Engineer: The target is a DUF6714 family protein from Enterobacter bugandensis, and the binder is a nanobody.

Target sequence: MKKSIIVCMIHSAFNHPYVNLDHSEEWIRQLTPKAFSYYLPAYLKLIIDHYYDIDALTDTIISMLTPSLTNGSPRKTWINKNLNYFDIKQKEIIALALQYIYKQHSDQNAYHALNVYWNNFLGDKKRDNSEIYA

Starting nanobody, numbered straight along the chain: EVQLVESGGGLVQAGESLRLSCAASGSISGAEFSGWYRQPPGKQREGVAAIFSDGSTNYAESVKGRFAISKANAKNTVYLQMNSLRPEDTAVYYCKVQLSFRAYWGQGTQVTVSS

Modelled complex:
């Protein structure tokens, strides 16, 4: 998939990814689930456009999309709340963005996110598995 | 707060083996995954191997069948067994541990494979 196609899909699914971004990992890690959902389209575009310039930020953003395999943790509770802010179409686009990042850069955070959860939104059979991790 | 120290790098000849170790200063049993990355001379850093909390693994195509990642949670240590080494495996090798929303990285260990 071309970079321009995935960026266009992000714009379409989330209205407009233009926001003023804070590039601080500390600021991002302090976001509420709702605030993170608001900024995510812009962070995905930033990762796709500038992957090699922002490597540490990429790890933070993708880890906040990745359901924890550890049951009952505060991290899992936070992530499950965040995932509820996205509709099925938006989740498909997030999954496609993660697939692009993995295929282009061999990103292991993206691989992990896809394997644990986001592969469910690729192809013809889409469903939300967040309840499985609750 | 978690410090990672790689060891086991060095100069070897093609076809030989090395075992890299990554010792963590704290528990890594709760990690989402642990992995190895490498940066070849004049190239960008690339993923090599990862081991996830469920015990599953992922490898770069260029190392499948030659490299094996493992971990010992009781020792807070991640290993990379590198067999059948090639000159193109020459790189600085970095350990990474993903704990929740924070990634921890080691300082790297040099691996040089001569023909």
């Amino acid at each position: 998939m071309k970079k321009s196609i995935i960026v266009c899909m992000i714009h379409s699914a989330f209205n407009h990814p233009y926001v003023n971004l804070d590039h601080s990992e500390e600021w991002i890690r302090q976001l509420t689930p709702k605030a993170f959902s608001y900024y995510l389209p812009a962070y995905l575009k930033l990762i796709i456009d500038h992957y090699y310039d922002i490597d540490a930020l990429t790890d933070t953003i993708i880890s906040m999309l990745t359901p924890s395999l550890t049951n009952g943790s505060p991290r899992k509770t936070w992530i499950n709340k965040n995932l509820n802010y996205f509709d099925i179409k938006q989740k498909e686009i997030i999954a496609l963005a993660l697939q692009y990042i993995y295929k282009q850069h061999s990103d292991q955070n993206a691989y992990h996110a896809l394997n644990v959860y986001w592969n469910n939104f690729l192809g013809d059979k889409k469903r939300d598995n967040s309840e499985i991790y609750a | 707060e978690v410090q990672l120290v790689e060891s086991g790098g060095g100069l070897v000849q093609a076809g030989e083996s090395l075992r890299l170790s990554c010792a963590a200063s704290g528990s890594i049993s709760g990690a989402e995954f642990s992995g190895w990355y490498r940066q070849p001379p004049g190239k960008q850093r690339e993923g090599v191997a990862a081991i996830f909390s469920d015990g599953s693994t992922n490898y770069a195509e260029s190392v499948k069948g030659r490299f094996a990642i493992s971990k010992a949670n009781a020792k807070n240590t991640v290993y990379l067994q590198m067999n059948s080494l090639r000159p193109e495996d020459t790189a600085v090798y970095y350990c990474k541990v993903q704990l929740s929303f924070r990634a921890y990285w080691g300082q790297g260990t040099q691996v040089t494979v001569s023909s």

Analyst: Structures and effects alike are computed, not measured: each effect comes from comparing how a structure prediction model rates the interfaces.

Engineer: In a hypothetical where the starting design acquires G30→N, A50→Y, S53→L and R102→P together, which direction would binding move? In CDR1, G30 has no steady target contact. In CDR2, A50 sits against the target's Q108 and S53 only grazes L69. In CDR3, R102 lies near R29, another positive charge.

Analyst: Downward, most likely, and by a wide margin. The model finds no reliable pose for this variant, so there are no new contacts to read. One plausible problem is bulk, since Y50 is far larger than the alanine resting on Q108, but four swaps together can't show which one does the harm. The starting design stays the current lead.

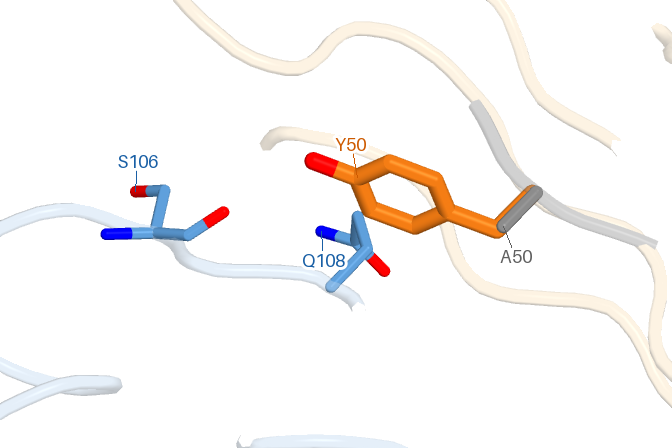
Close-up of A50→Y laid onto the earlier design's pose, with the old side chain in gray, the new one in orange and the target's S106 and Q108 in blue. Throughout, dashed lines are the polar contacts of just the one model drawn; the discussion ignores those that don't recur across predictions.

Engineer: If we swap in the F52→N variant, does the binder hold onto the target any differently? F52 is in CDR2 and lies against the target's Y111 and H112.

Analyst: Yes, it is predicted to lose hold, and badly. Again no trustworthy pose emerges. This is a single swap, so the loss belongs to position 52. Asparagine is smaller and polar, and it probably can't replace the aromatic surface that F52 offers Y111 and H112. The current lead keeps F52.

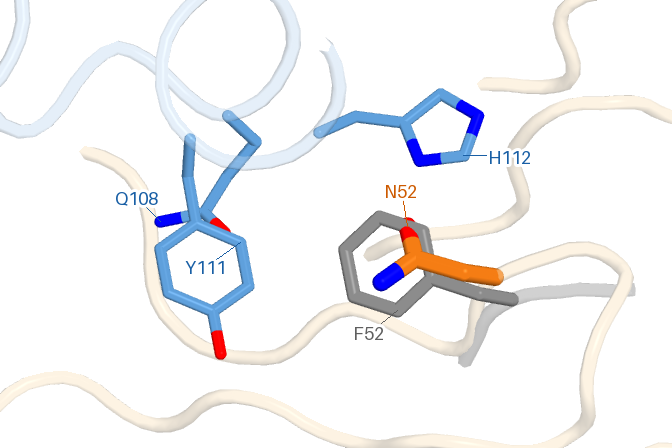
Close-up of F52→N laid onto the earlier design's pose, with the target's Q108, Y111 and H112.

Engineer: How is binding affected by F52→L plus S100→A? F52 has the same two partners, Y111 and H112, while S100 in CDR3 makes only slight contact with the target's S63.

Analyst: Negatively, and the predicted drop is large. The model can't place this variant with confidence either. Leucine is greasy but not aromatic, which may be too little for Y111 and H112, though S100→A comes along and the two effects can't be separated. Neither swap is kept.

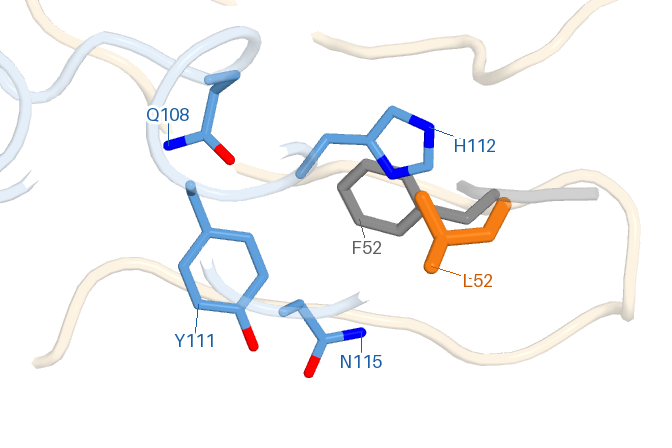
Close-up of F52→L, with the target's Q108, Y111, H112 and N115.

Engineer: Can I order F33→S, F52→L, N58→K and K96→R together without worrying about losing binding? F33 in CDR1 covers the target's Q108, N109 and H112. F52 still lies on Y111 and H112. N58 in CDR2 hydrogen-bonds to Q108 and rests on Y111. K96 in CDR3 forms a salt bridge with D59 and a hydrogen bond to N109.

Analyst: No, binding likely drops a long way. All four residues touch the target in the current lead, and the variant has no dependable pose. The swaps remove two aromatic side chains and add a positive charge at 58, so there are several possible causes and no way to rank them. The lead is unchanged.

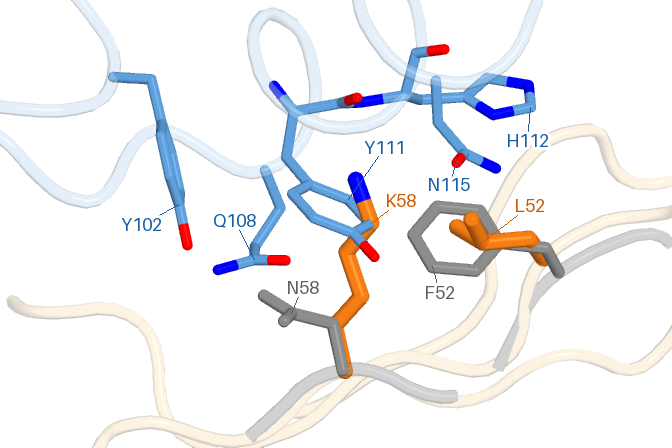
Close-up of N58→K and F52→L laid onto the earlier design's pose, with the target's Y102, Q108, Y111, H112 and N115.

Engineer: What's the binding verdict on N58→E alone? That is the CDR2 residue bonded to the target's Q108 and resting on Y111.

Analyst: Unfavorable: much weaker binding is expected, with no pose the model trusts. Glutamate is only a little larger than asparagine, so the likelier trouble is its negative charge, placed beside uncharged partners that offer it no opposite charge. N58 stays.

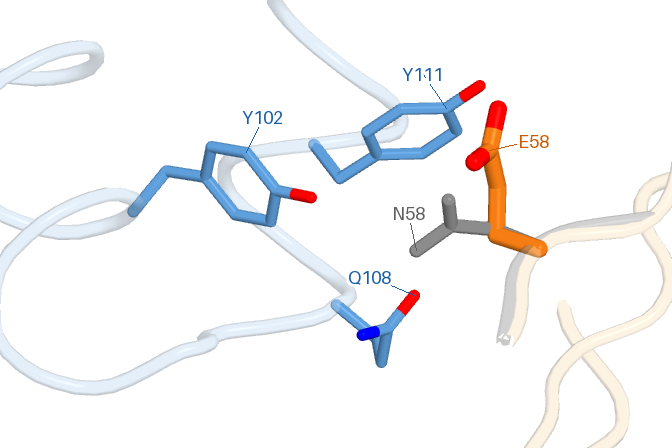
Close-up of N58→E laid onto the earlier design's pose, with the target's Y102, Q108 and Y111.

Engineer: Does R102→T give this binder better affinity for the target than the current lead has? R102, in CDR3, sits close to the target's R29, like charge facing like.

Analyst: Yes, better affinity is predicted, a plain gain. T102 itself makes only light contact with the target's E25 and R29, and the backbone of the neighboring F101 picks up a hydrogen bond to T60. The simplest reading is that removing the arginine relieves a repulsion with R29. R102→T is carried forward in the new current lead.

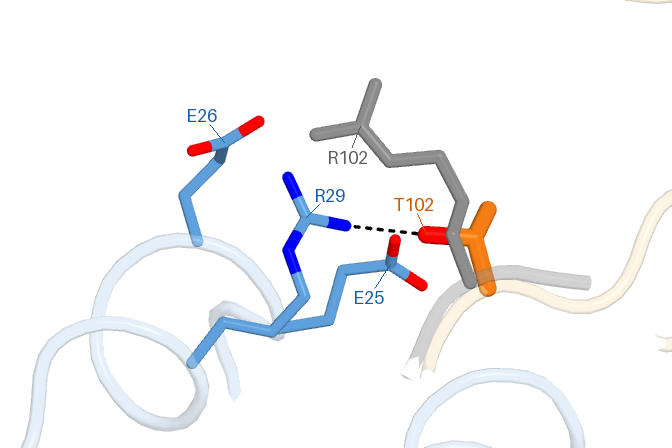
Close-up of R102→T, with the target's E25, E26 and R29.

Engineer: In a hypothetical where the current lead acquires S53→K, N58→Q, K96→S and F101→L, which direction would binding move? S53 skims the target's L69 and T70. N58 now hydrogen-bonds to both Y102 and Q108 and rests on Y111. K96 pairs with D59 and bonds to N109. F101, in CDR3, nestles among R29, S63, M64 and R75.

Analyst: Downward, most likely, and far. No convincing pose comes back. The set gives up the charge that pairs with D59 and the aromatic ring at 101, and either loss could matter, but the group doesn't say which does. None of the four is kept.

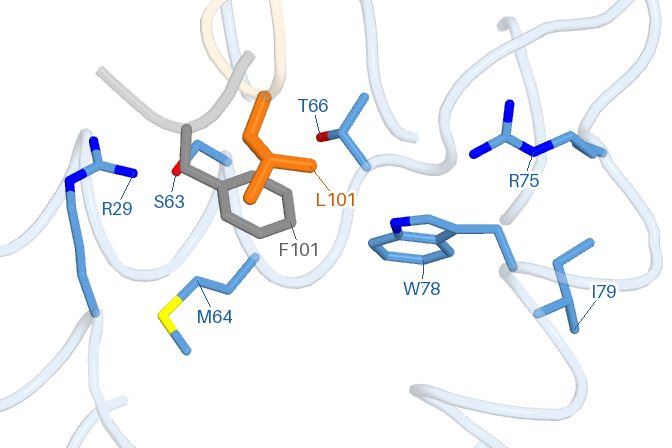
Close-up of F101→L, with the target's R29, S63, M64, T66, R75, W78 and I79.

Engineer: If we swap in the E32→D, S100→G variant, does the binder hold onto the target any differently? E32, in CDR1, hydrogen-bonds to the target's S68 and lies against it. S100 makes slight contact with S63 and R75.

Analyst: Yes, it is predicted to hold on better, a plain improvement. D32 now forms a salt bridge with the target's R75, while G100 still only brushes S63 and R75. The F101 backbone loses its hydrogen bond to T60. The new charge pairing is a likely contributor, but the two swaps aren't tested apart. Both are carried forward.

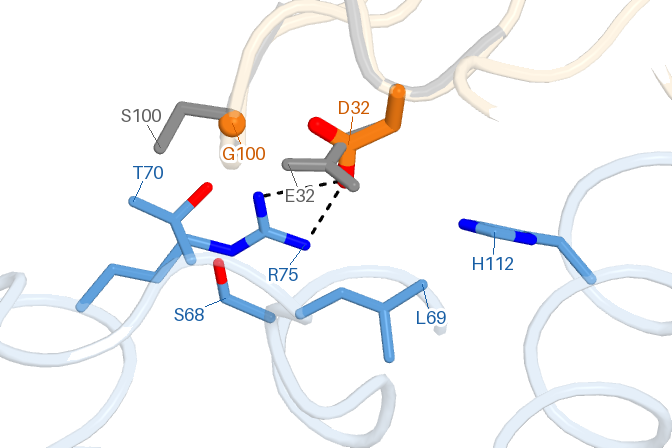
Close-up of E32→D and S100→G, with the target's S68, L69, T70, R75 and H112.

Engineer: How is binding affected by N58→R, K96→R, G100→D and F101→L? N58 bonds to the target's Y102 and Q108 and rests on Y111, K96 pairs with D59 and bonds to N109, G100 has its light contact with S63 and R75, and F101 covers R29, S63, M64, R75 and I79.

Analyst: Negatively, with a large predicted loss and no pose worth reading. K96→R keeps the positive charge and D100 would put a negative one near R75, so charge alone doesn't explain the result. Losing the ring at 101 or adding a bulky charge at 58 are candidates, no more than that. The current lead stands.

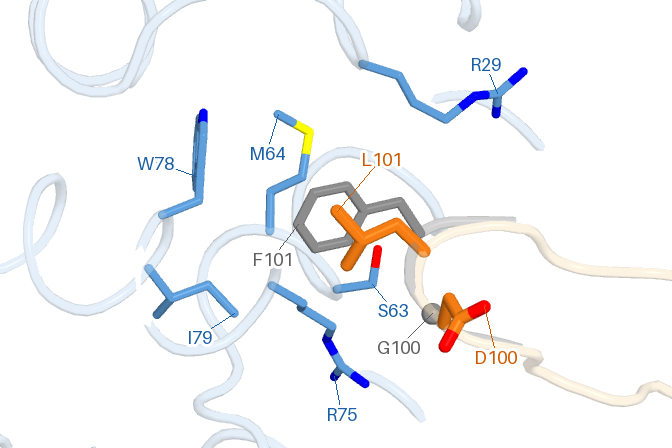
Close-up of F101→L and G100→D laid onto the earlier design's pose, with the target's R29, S63, M64, R75, W78 and I79.

Engineer: Can I order A103→K without worrying about losing binding? A103 is in CDR3, up against the target's D59.

Analyst: No, binding likely drops sharply, and the model can't settle on a pose. Lysine's charge should suit D59, so size is the likelier fault: a long side chain replaces a very small one at a close contact. A103 stays.

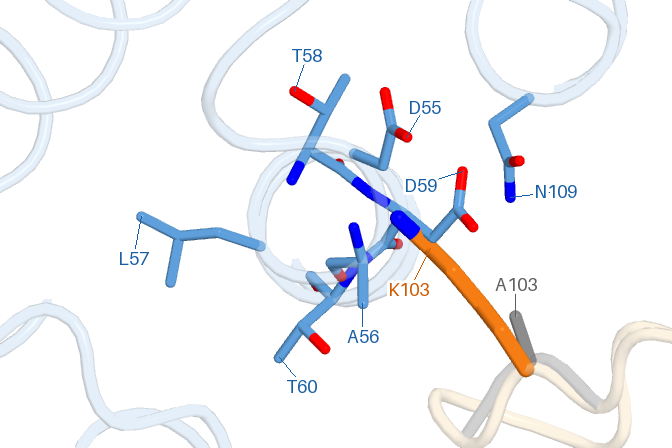
Close-up of A103→K laid onto the earlier design's pose, with the target's D55, A56, L57, T58, D59, T60 and N109.

Engineer: What's the binding verdict on K96→S by itself? K96 holds the salt bridge to the target's D59 and the hydrogen bond to N109.

Analyst: Unfavorable: much weaker binding is predicted. S96 has no steady contact with the target. Q98 also loses its hydrogen bond to N109, F33 its contact with H112, and Y37 its contact with Q108. Some framework contacts appear instead, including a hydrogen bond from Q44 to Y52, but they don't make up for it. Serine is short and uncharged, so it probably can't answer D59. K96 stays.

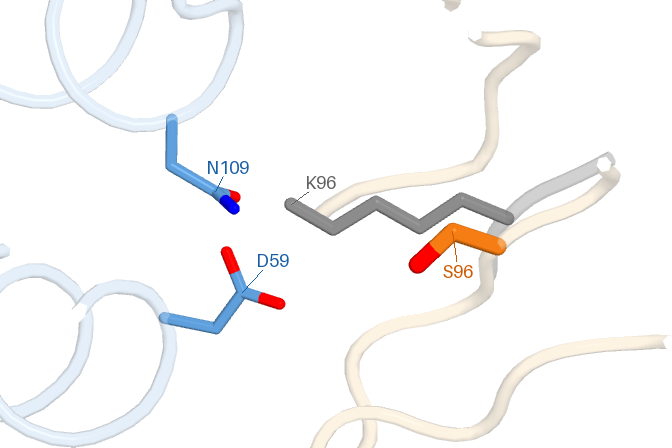
Close-up of K96→S, with the target's D59 and N109.

Engineer: Does F33→Y give this binder better affinity for the target than the current lead has? F33 covers the target's Q108, N109 and H112.

Analyst: No, poorer affinity is predicted, a plain loss rather than a collapse. Y33 gains hydrogen bonds to N109 and still rests on Q108 and N109, but contact with H112 goes, and so does K96's hydrogen bond to N109. The added hydroxyl may bring polarity where it disturbs more than it helps. F33 remains for now.

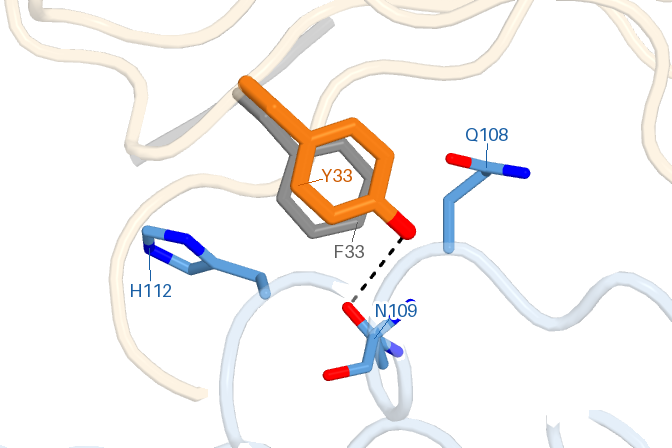
Close-up of F33→Y, with the target's Q108, N109 and H112.

Engineer: In a hypothetical where the current lead acquires F101→Y, which direction would binding move? F101 covers the target's R29, S63, M64, R75 and I79.

Analyst: Downward, most likely, by a plain margin. Y101 keeps R29, S63 and M64, and its backbone hydrogen-bonds to R29, but contact with R75 and I79 is lost, along with the salt bridge between D32 and R75. Tyrosine's polar hydroxyl may fit this partly greasy patch less well. F101 stays.

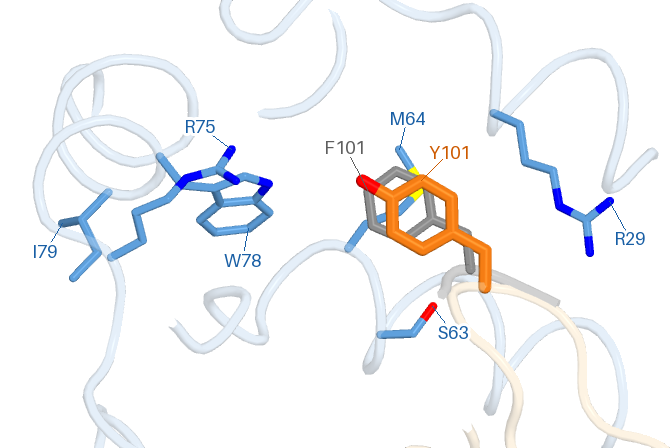
Close-up of F101→Y, with the target's R29, S63, M64, R75, W78 and I79.

Engineer: If we swap in the F33→V variant, does the binder hold onto the target any differently? It is the same CDR1 residue, lying on the target's Q108, N109 and H112.

Analyst: Yes, it is predicted to hold on better, a plain gain. V33 keeps Q108 and H112 and gives up N109. Elsewhere, K96 sits more fully against D59, and the backbones of F101 and G47 hydrogen-bond to T60 and S106. A smaller, still nonpolar side chain may let the neighboring contacts settle. F33→V joins the current lead.

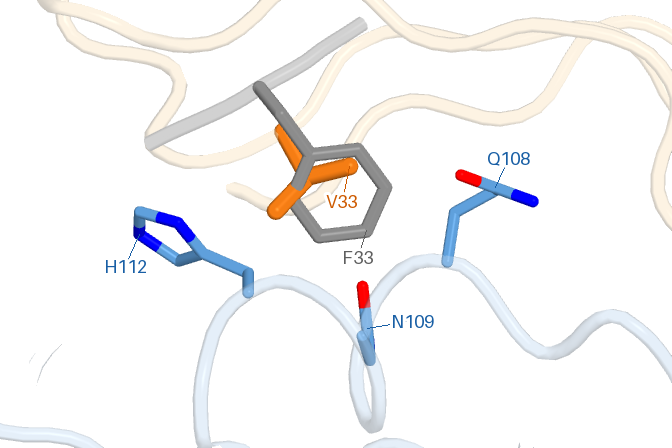
Close-up of F33→V, with the target's Q108, N109 and H112.

Engineer: How is binding affected by G30→S, N58→Q, G100→D and F101→W? G30 has no steady contact. N58 bonds to the target's Y102 and Q108 and rests on Y111. G100 brushes S63 and R75. F101 covers R29, S63, M64 and R75, with its backbone bonded to T60.

Analyst: Positively, with a plain predicted gain. D100 forms a salt bridge with R75, replacing the one from D32, which is lost. W101 keeps F101's side-chain partners and adds W78. Q58 retains only Y111, and S30 touches nothing steadily. The opposite charge at 100 and the larger aromatic at 101 are the likely helpers, though the set can't be divided. All four are carried forward.

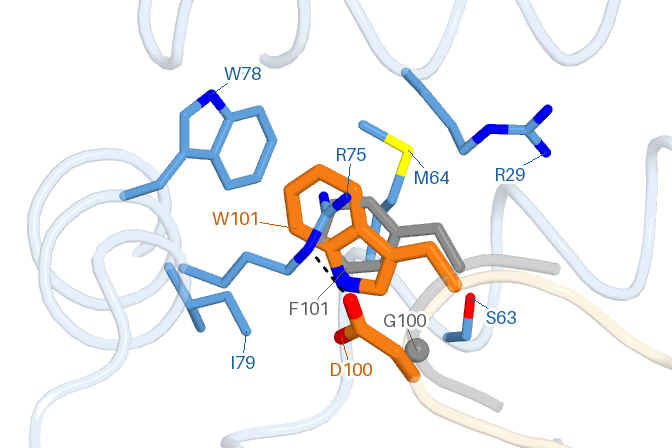
Close-up of F101→W and G100→D, with the target's R29, S63, M64, R75, W78 and I79.

Engineer: Can I order G35→F without worrying about losing binding? G35, in CDR1, makes only slight contact with the target's Q108.

Analyst: No, binding likely drops heavily, with no reliable pose. Glycine has no side chain to speak of, so a phenylalanine there probably has no room. G35 stays.

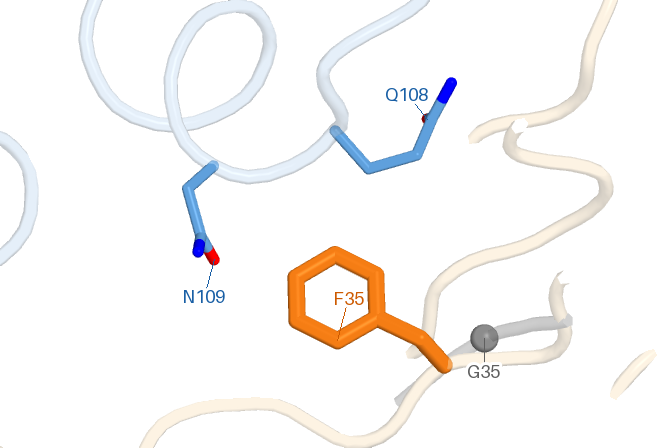
Close-up of G35→F, with the target's Q108 and N109.

Engineer: So which design comes out on top, and how does it compare with the start?

Analyst: The best is the lead carrying G30→S, E32→D, F33→V, N58→Q, S100→D, F101→W and R102→T. Its predicted binding is far better than the starting design's, and its modelled interface is confident.

Final design: EVQLVESGGGLVQAGESLRLSCAASGSISSADVSGWYRQPPGKQREGVAAIFSDGSTQYAESVKGRFAISKANAKNTVYLQMNSLRPEDTAVYYCKVQLDWTAYWGQGTQVTVSS

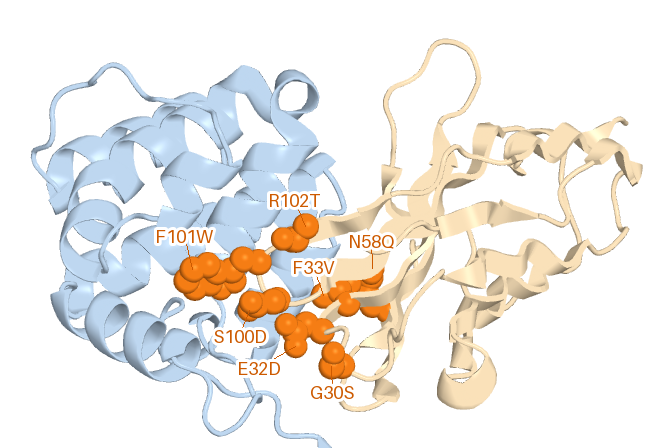
The whole final complex, with the target in pale blue, the binder in pale orange and the side chains that differ from the start as orange spheres.

Engineer: What does this target want from a binder?

Analyst: The predictions favor a positive charge at K96, facing the target's D59 and N109; serine alone there costs a great deal, and arginine appears only in groups that fail. They favor a broad aromatic at 101 against R29, M64, R75 and W78: tyrosine is worse than phenylalanine, leucine appears only in failing groups, and tryptophan arrives in a winning one.

At 52, keep phenylalanine for Y111 and H112. At 33, a small nonpolar valine is preferred to phenylalanine, and tyrosine is worse. An acid facing R75, from 32 or 100, looks useful, but D100 appears in one failing group as well as the winning one, so its own effect is unproven.

At 58, use an uncharged polar residue. Glutamate alone fails, lysine and arginine fail in company, and glutamine does well in one group but not in another. At 102, avoid a positive charge next to R29; threonine is the tested improvement. Keep 35 and 103 small, since the large side chains tried there are predicted to cost most of the binding.